Designing a nanobody against a RelE/ParE family toxin

The target is a type II toxin-antitoxin system RelE/ParE family toxin from Cytophagales.

Target sequence: MDYEIVIKPDAEIDIRDAVKWYEDKKEGLGLRFIKELDQKLIKIRNQPLLYQKRYKLVRMAILSVFKEAIHFTVEENRVYVHAVLATARDPKIWNKLS

Starting nanobody, numbered sequentially: QVQLQESGGGLEQPGGSLRLSCATSGVTSPVLALGWYRQAPGKQRELVATFLGRFLKDYADFVEGRFTISRDNAKNTVYLQMNGLRPEDTAVYYCHARFDNEETDGTDEYWGQGTQVTVSS

All structures and outcomes here are computed rather than measured, and may be mistaken.

1. What does P30Q+F55W do to the starting design? Prediction: the mutant ranks higher and becomes the incumbent, the design that further swaps build on. In CDR1, Pro30 has no stable contact, whereas Gln30 packs against target Lys35 and Gln39, hydrogen-bonding to Gln39 and the Lys35 backbone. In CDR2, Trp55 lays a larger ring on the mostly hydrophobic patch that Phe55 covers: target Ile5, Ile7, Asp38, Leu41 and Ile42. Either swap could supply the gain.

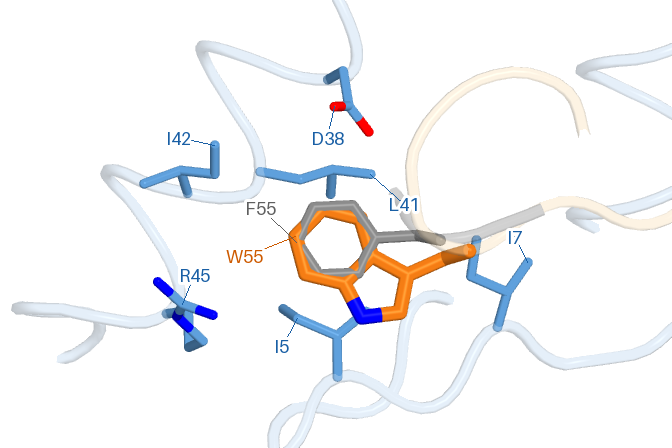
F55W, with the old side chain gray, the new one orange, and target Ile5, Ile7, Asp38, Leu41, Ile42 and Arg45 blue. Here and below, any dashes link polar atoms that lie close in one sampled model; the text goes by what most predictions agree on, which may be fewer bonds.

2. How does L32K fare? Prediction: it ranks far worse. Like the leucine, binder Lys32 lies against target Leu31 and Lys35, but it brings a positive charge close to Lys35, probably causing repulsion. The binder also loses its Gln30 hydrogen bonds and the salt bridge from Arg54 to target Asp38.

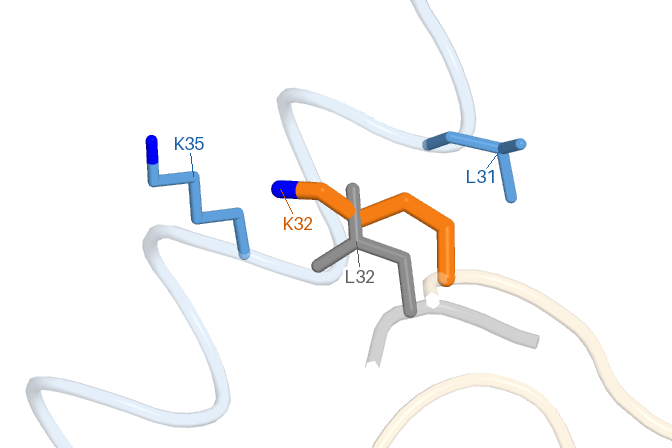
L32K beside target Leu31 and Lys35.

3. What follows from K57P? Prediction: the rank hardly moves, and the incumbent stays. Binder position 57 keeps its backbone hydrogen bond to target Arg16, suggesting that the lysine side chain is dispensable. The salt bridge between binder Arg54 and target Asp38 disappears at no evident cost.

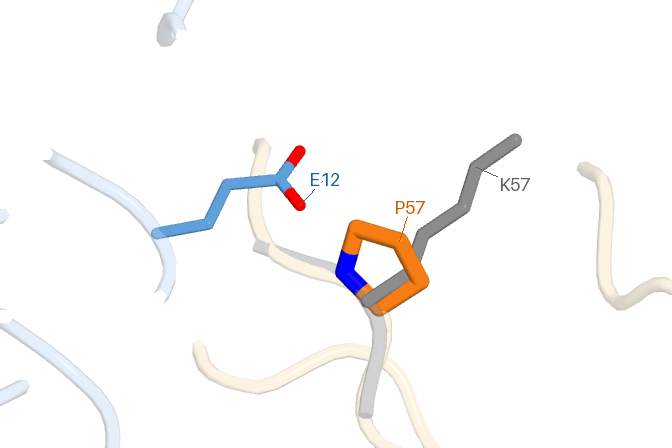
K57P beside target Glu12.

4. What is the effect of L56V? Prediction: this mutant ranks better and is the new incumbent. Binder Leu56 touches target Glu12 and Ile15, while the shorter valine touches only Ile15, and binder Arg54 loses its salt bridge. A compact side chain may fit more easily, but the contacts alone do not explain the gain.

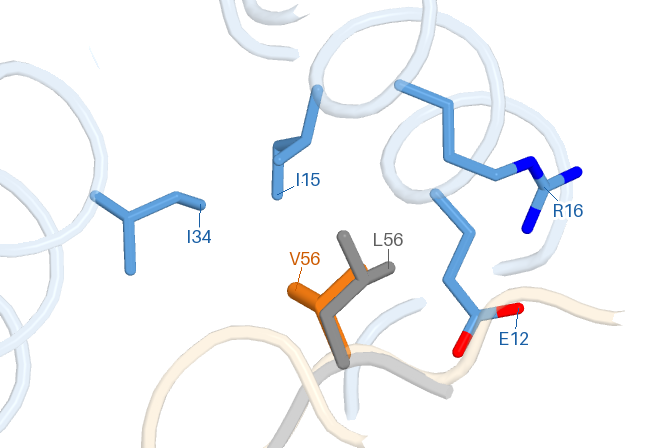
L56V among target Glu12, Ile15, Arg16 and Ile34.

5. How does G53Y+R54N compare? Prediction: it ranks far lower, with no reliable placement on the target. In the incumbent, Gly53 just grazes target Ile34 and Asp38, while Arg54 rests on target Asp38 and Ile42. There may be no room for a tyrosine ring, though the asparagine could also contribute.

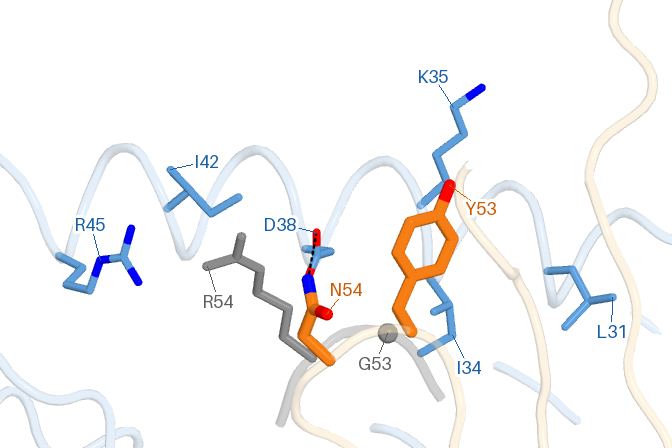
G53Y+R54N near target Ile34, Asp38, Ile42 and Arg45.

6. What about L52N+R54K? Prediction: the pair is predicted to weaken binding greatly. Binder Asn52 still meets target Ile34, but offers a polar amide where leucine offers hydrocarbon. Binder Lys54 keeps the backbone hydrogen bond to target Asp38, loses Ile42 and remains near the like-charged Arg45. The polar mismatch is a plausible cause, but is not tested alone.

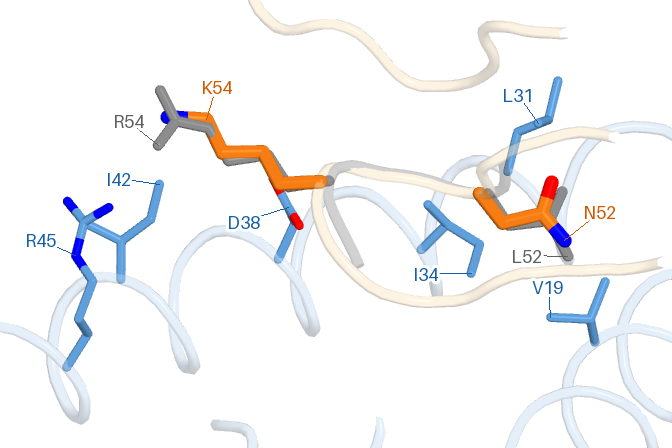
L52N+R54K with target Val19, Ile34, Asp38, Ile42 and Arg45.

7. Where does R54L+K57P land? Prediction: it ranks higher and takes over as incumbent. Binder Leu54 keeps the backbone hydrogen bond to target Asp38 and removes a positive charge near target Arg45, although it gives up packing on Asp38 and Ile42. Binder Trp55 also leaves Ile42. Binder Pro57 trades a backbone hydrogen bond to target Glu12 for packing, and retains the bond to Arg16. Since K57P alone is neutral in an earlier design, relief of charge repulsion seems likely to help, though the swaps may cooperate.

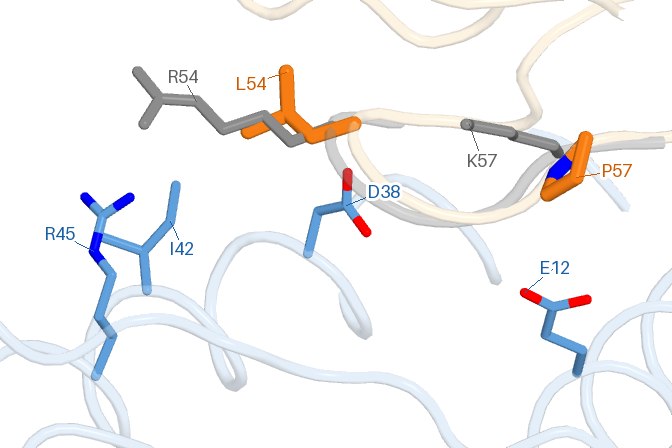
R54L+K57P with target Glu12, Asp38, Ile42 and Arg45.

8. What does L32Y+L54F bring? Prediction: the mutant ranks much worse. Binder Tyr32 adds a hydrogen bond to target Lys35, yet binder Gln30 and Asp100 stop packing on that lysine. Binder Phe54 merely preserves the backbone bond to target Asp38. The tyrosine may crowd its neighbours, but either ring could be responsible.

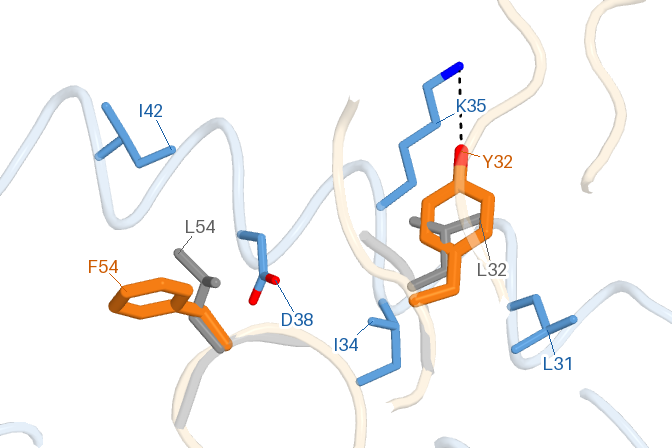
L32Y+L54F near target Leu31, Lys35, Asp38 and Ile42.

9. How does L32V perform? Prediction: modelled binding is weaker. Valine still touches target Leu31 and Lys35, but binder Gln30 loses both hydrogen bonds and its packing on Lys35. A new salt bridge from binder Glu102 to that lysine and extra packing by binder Leu54 do not compensate. Leucine's shape may help seat CDR1.

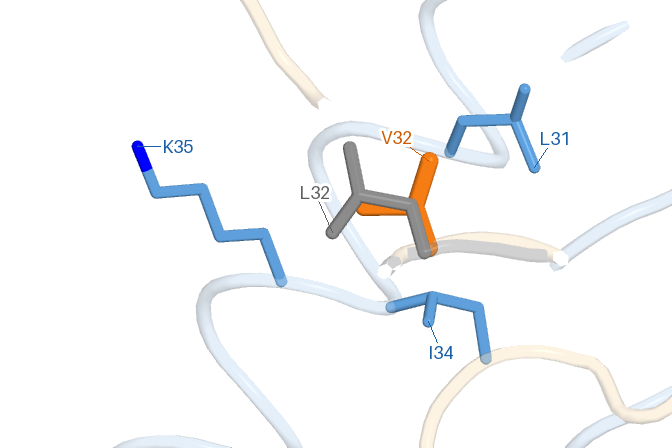
L32V beside target Leu31, Ile34 and Lys35.

10. What happens with D58Q? Prediction: it ranks about level and is not kept. Both side chains rest against target Arg16, so a negative charge at binder position 58 appears unnecessary despite the nearby arginine.

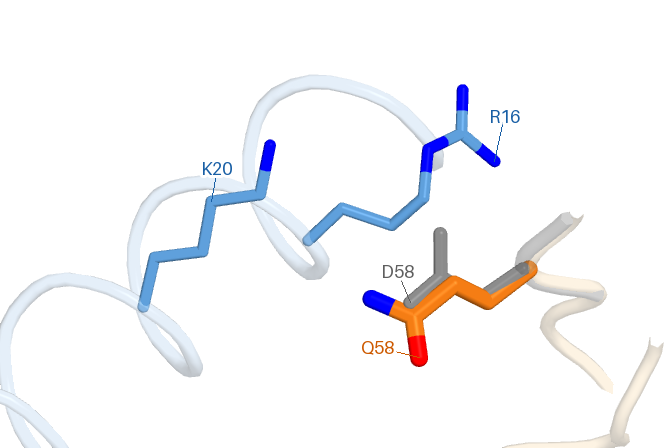
D58Q beside target Arg16 and Lys20.

11. How does G53A+V56M fare? Prediction: it ranks far lower, and no dependable bound arrangement emerges. Both swaps add bulk, one where binder Gly53 skims target Ile34 and Asp38, the other where binder Val56 meets target Ile15. Crowding at either site could explain the drop.

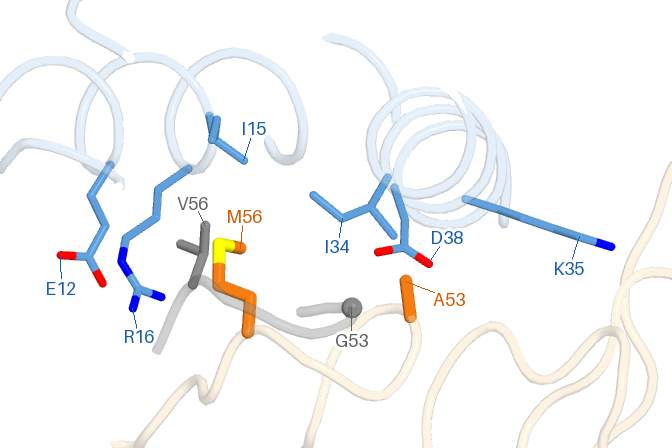
G53A+V56M with target Glu12, Ile15, Ile34 and Asp38.

12. What does D105E change? Prediction: the rank is essentially unchanged, so the aspartate stays. In CDR3, Asp105 forms a salt bridge with target Arg32, which the longer glutamate only brushes. That bridge seems to contribute little.

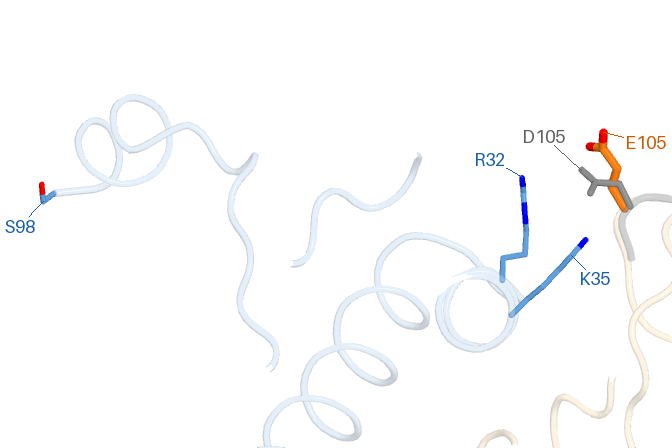
D105E near target Arg32, Lys35 and Ser98.

13. What comes of L52I+G53S? Prediction: computed binding is much weaker. Binder position 52 leaves the hydrophobic target residues Val19 and Ile34 for Arg16, while binder Ser53 gains a hydrogen bond to target Asp38. Packing on Arg16 also passes from binder Asp58 to Val56. CDR2 appears to shift, at a cost the new bond does not repay.

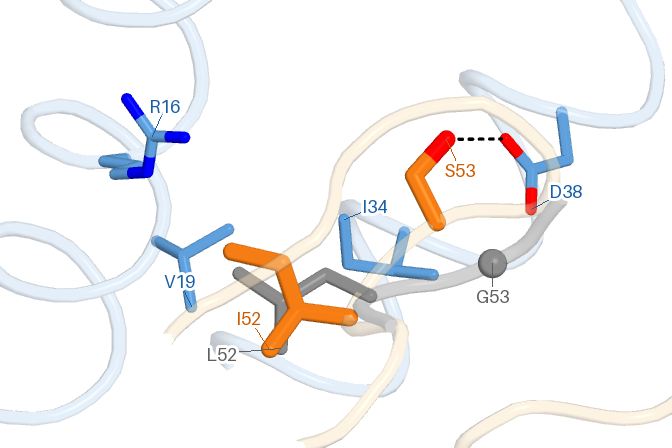
L52I+G53S among target Arg16, Val19, Ile34 and Asp38.

14. Where does G53P+V56F rank? Prediction: far lower than the incumbent. Binder Pro53 reaches target Ile15, and binder Phe56 spreads over target Ile7, Glu12, Ile15 and Arg16. However, binder Leu54 loses its backbone bond to target Asp38, and binder Leu32 parts from target Leu31. The added contacts may come at the expense of the original fit.

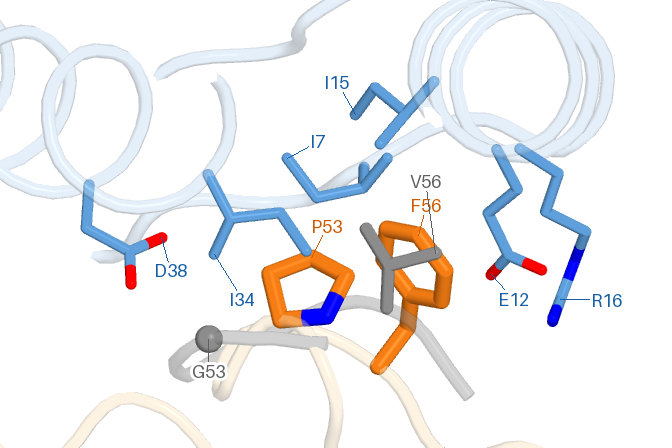
G53P+V56F with target Ile7, Glu12, Ile15, Arg16 and Asp38.

15. What does L52D do? Prediction: it ranks far worse, and its position on the target is uncertain. Binder Leu52 sits against target Val19 and Ile34. An aspartate there would probably have to shed water with no polar partner in return.

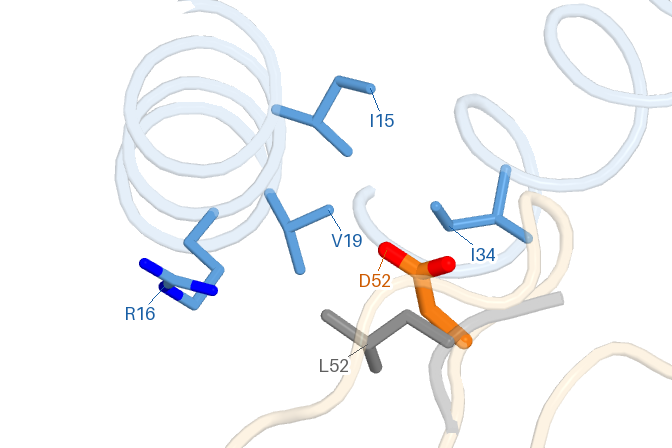
L52D laid onto the earlier design's pose, near target Ile15, Arg16, Val19 and Ile34.

16. How does L54I+P57L compare? Prediction: it ranks lower. Binder Ile54 adds packing on target Asp38 and Ile42, and binder Trp55 regains Ile42, but binder Leu57 lacks proline's contact with target Glu12. Both backbone hydrogen bonds survive. The contacts give no clear explanation, especially as lysine and proline rank alike at position 57 earlier.

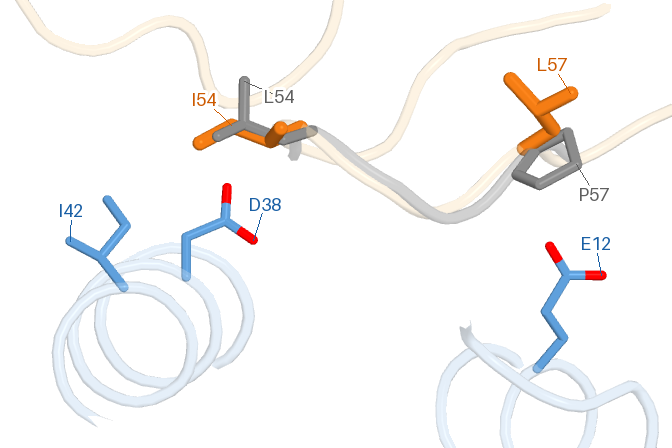
L54I+P57L with target Glu12, Asp38 and Ile42.

17. What is the effect of E102M? Prediction: there is no appreciable change, and the incumbent stands. Neither glutamate nor methionine at this CDR3 position holds a lasting target contact, which probably explains the tolerance.

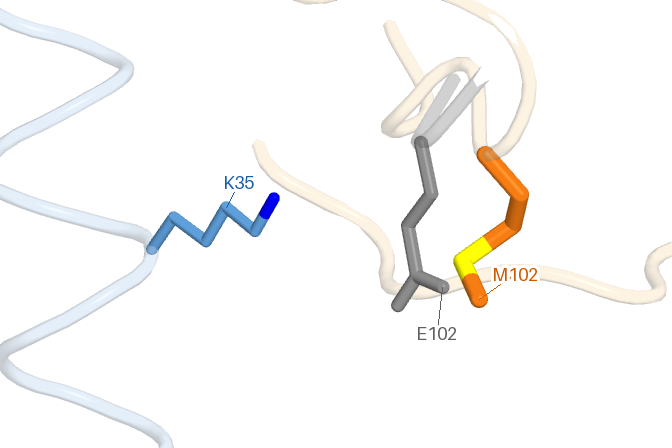
E102M shown with target Lys35.

18. What happens with G53L? Prediction: the swap is predicted to weaken binding sharply, leaving no trustworthy model of the complex. Here the binder's glycine is replaced alone, supporting the idea that its close approach to target Ile34 and Asp38 leaves little room for a side chain. Glycine may also permit a backbone turn that other residues resist.

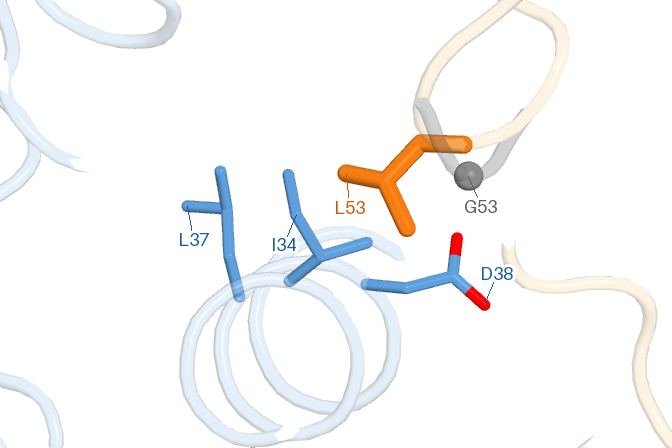
G53L beside target Ile34, Leu37 and Asp38.

19. How does L32W+P57E perform? Prediction: it ranks much lower. Binder Trp32 still contacts target Leu31 and Lys35, but binder Gln30 loses its hydrogen bonds and its packing on Lys35. Binder Glu57 keeps the backbone bond to target Arg16 but no longer packs on Glu12. Disturbance of CDR1 would match the other position 32 mutants, though P57E may share the blame.

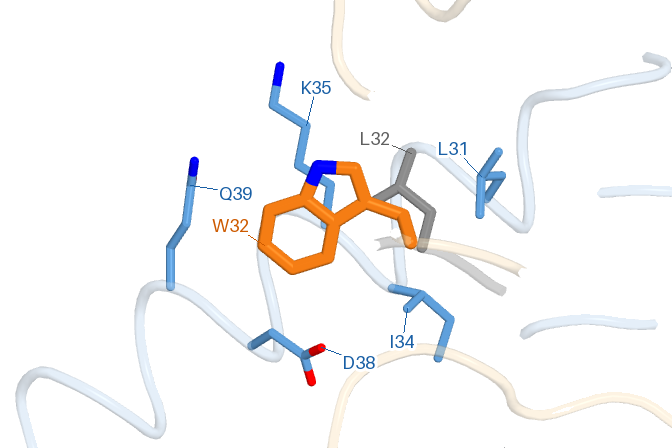
L32W near target Leu31, Ile34, Lys35, Asp38 and Gln39.

The best design overall is mutant 7, which carries P30Q+R54L+F55W+L56V+K57P. It ranks far higher than the start, and its interface is predicted with confidence.

Final sequence: QVQLQESGGGLEQPGGSLRLSCATSGVTSQVLALGWYRQAPGKQRELVATFLGLWVPDYADFVEGRFTISRDNAKNTVYLQMNGLRPEDTAVYYCHARFDNEETDGTDEYWGQGTQVTVSS

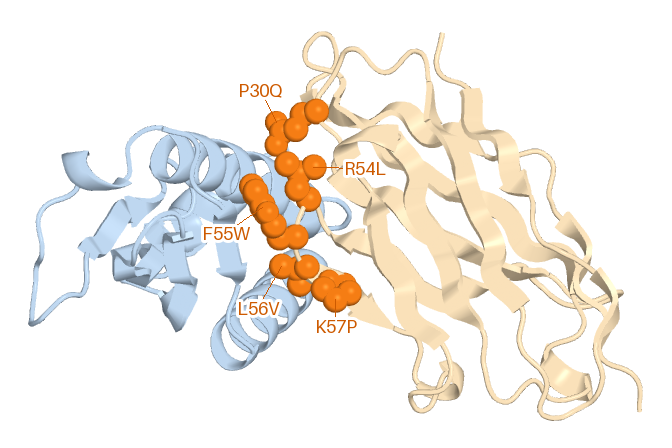
The final complex, with the target pale blue, the binder pale orange and the side chains that differ from the start as orange spheres.

Against this target, the predictions favor a closely fitted, largely hydrophobic CDR2. Binder Leu52 covers target Val19 and Ile34, a large aromatic at binder position 55 covers target Ile5, Ile7, Asp38 and Leu41, and the binder's compact Val56 meets target Ile15. Binder positions 54 and 57 make backbone hydrogen bonds to target Asp38 and Arg16, with uncharged leucine and proline the best pair tried. Every mutant that replaces binder Gly53 ranks far lower.

In CDR1, the predictions favor Leu32 against target Leu31 and Lys35, alongside a Gln30 able to hydrogen-bond to target Lys35 and Gln39. In CDR3, Arg98 packs on target Leu31 and Asp100 pairs with target Lys35, though neither is varied. Binder positions 58, 102 and 105 tolerate the swaps tried. The predictions argue against any side chain at binder position 53, polar residues at 52, a change of size or charge at 32, and probably a positive charge near target Arg45.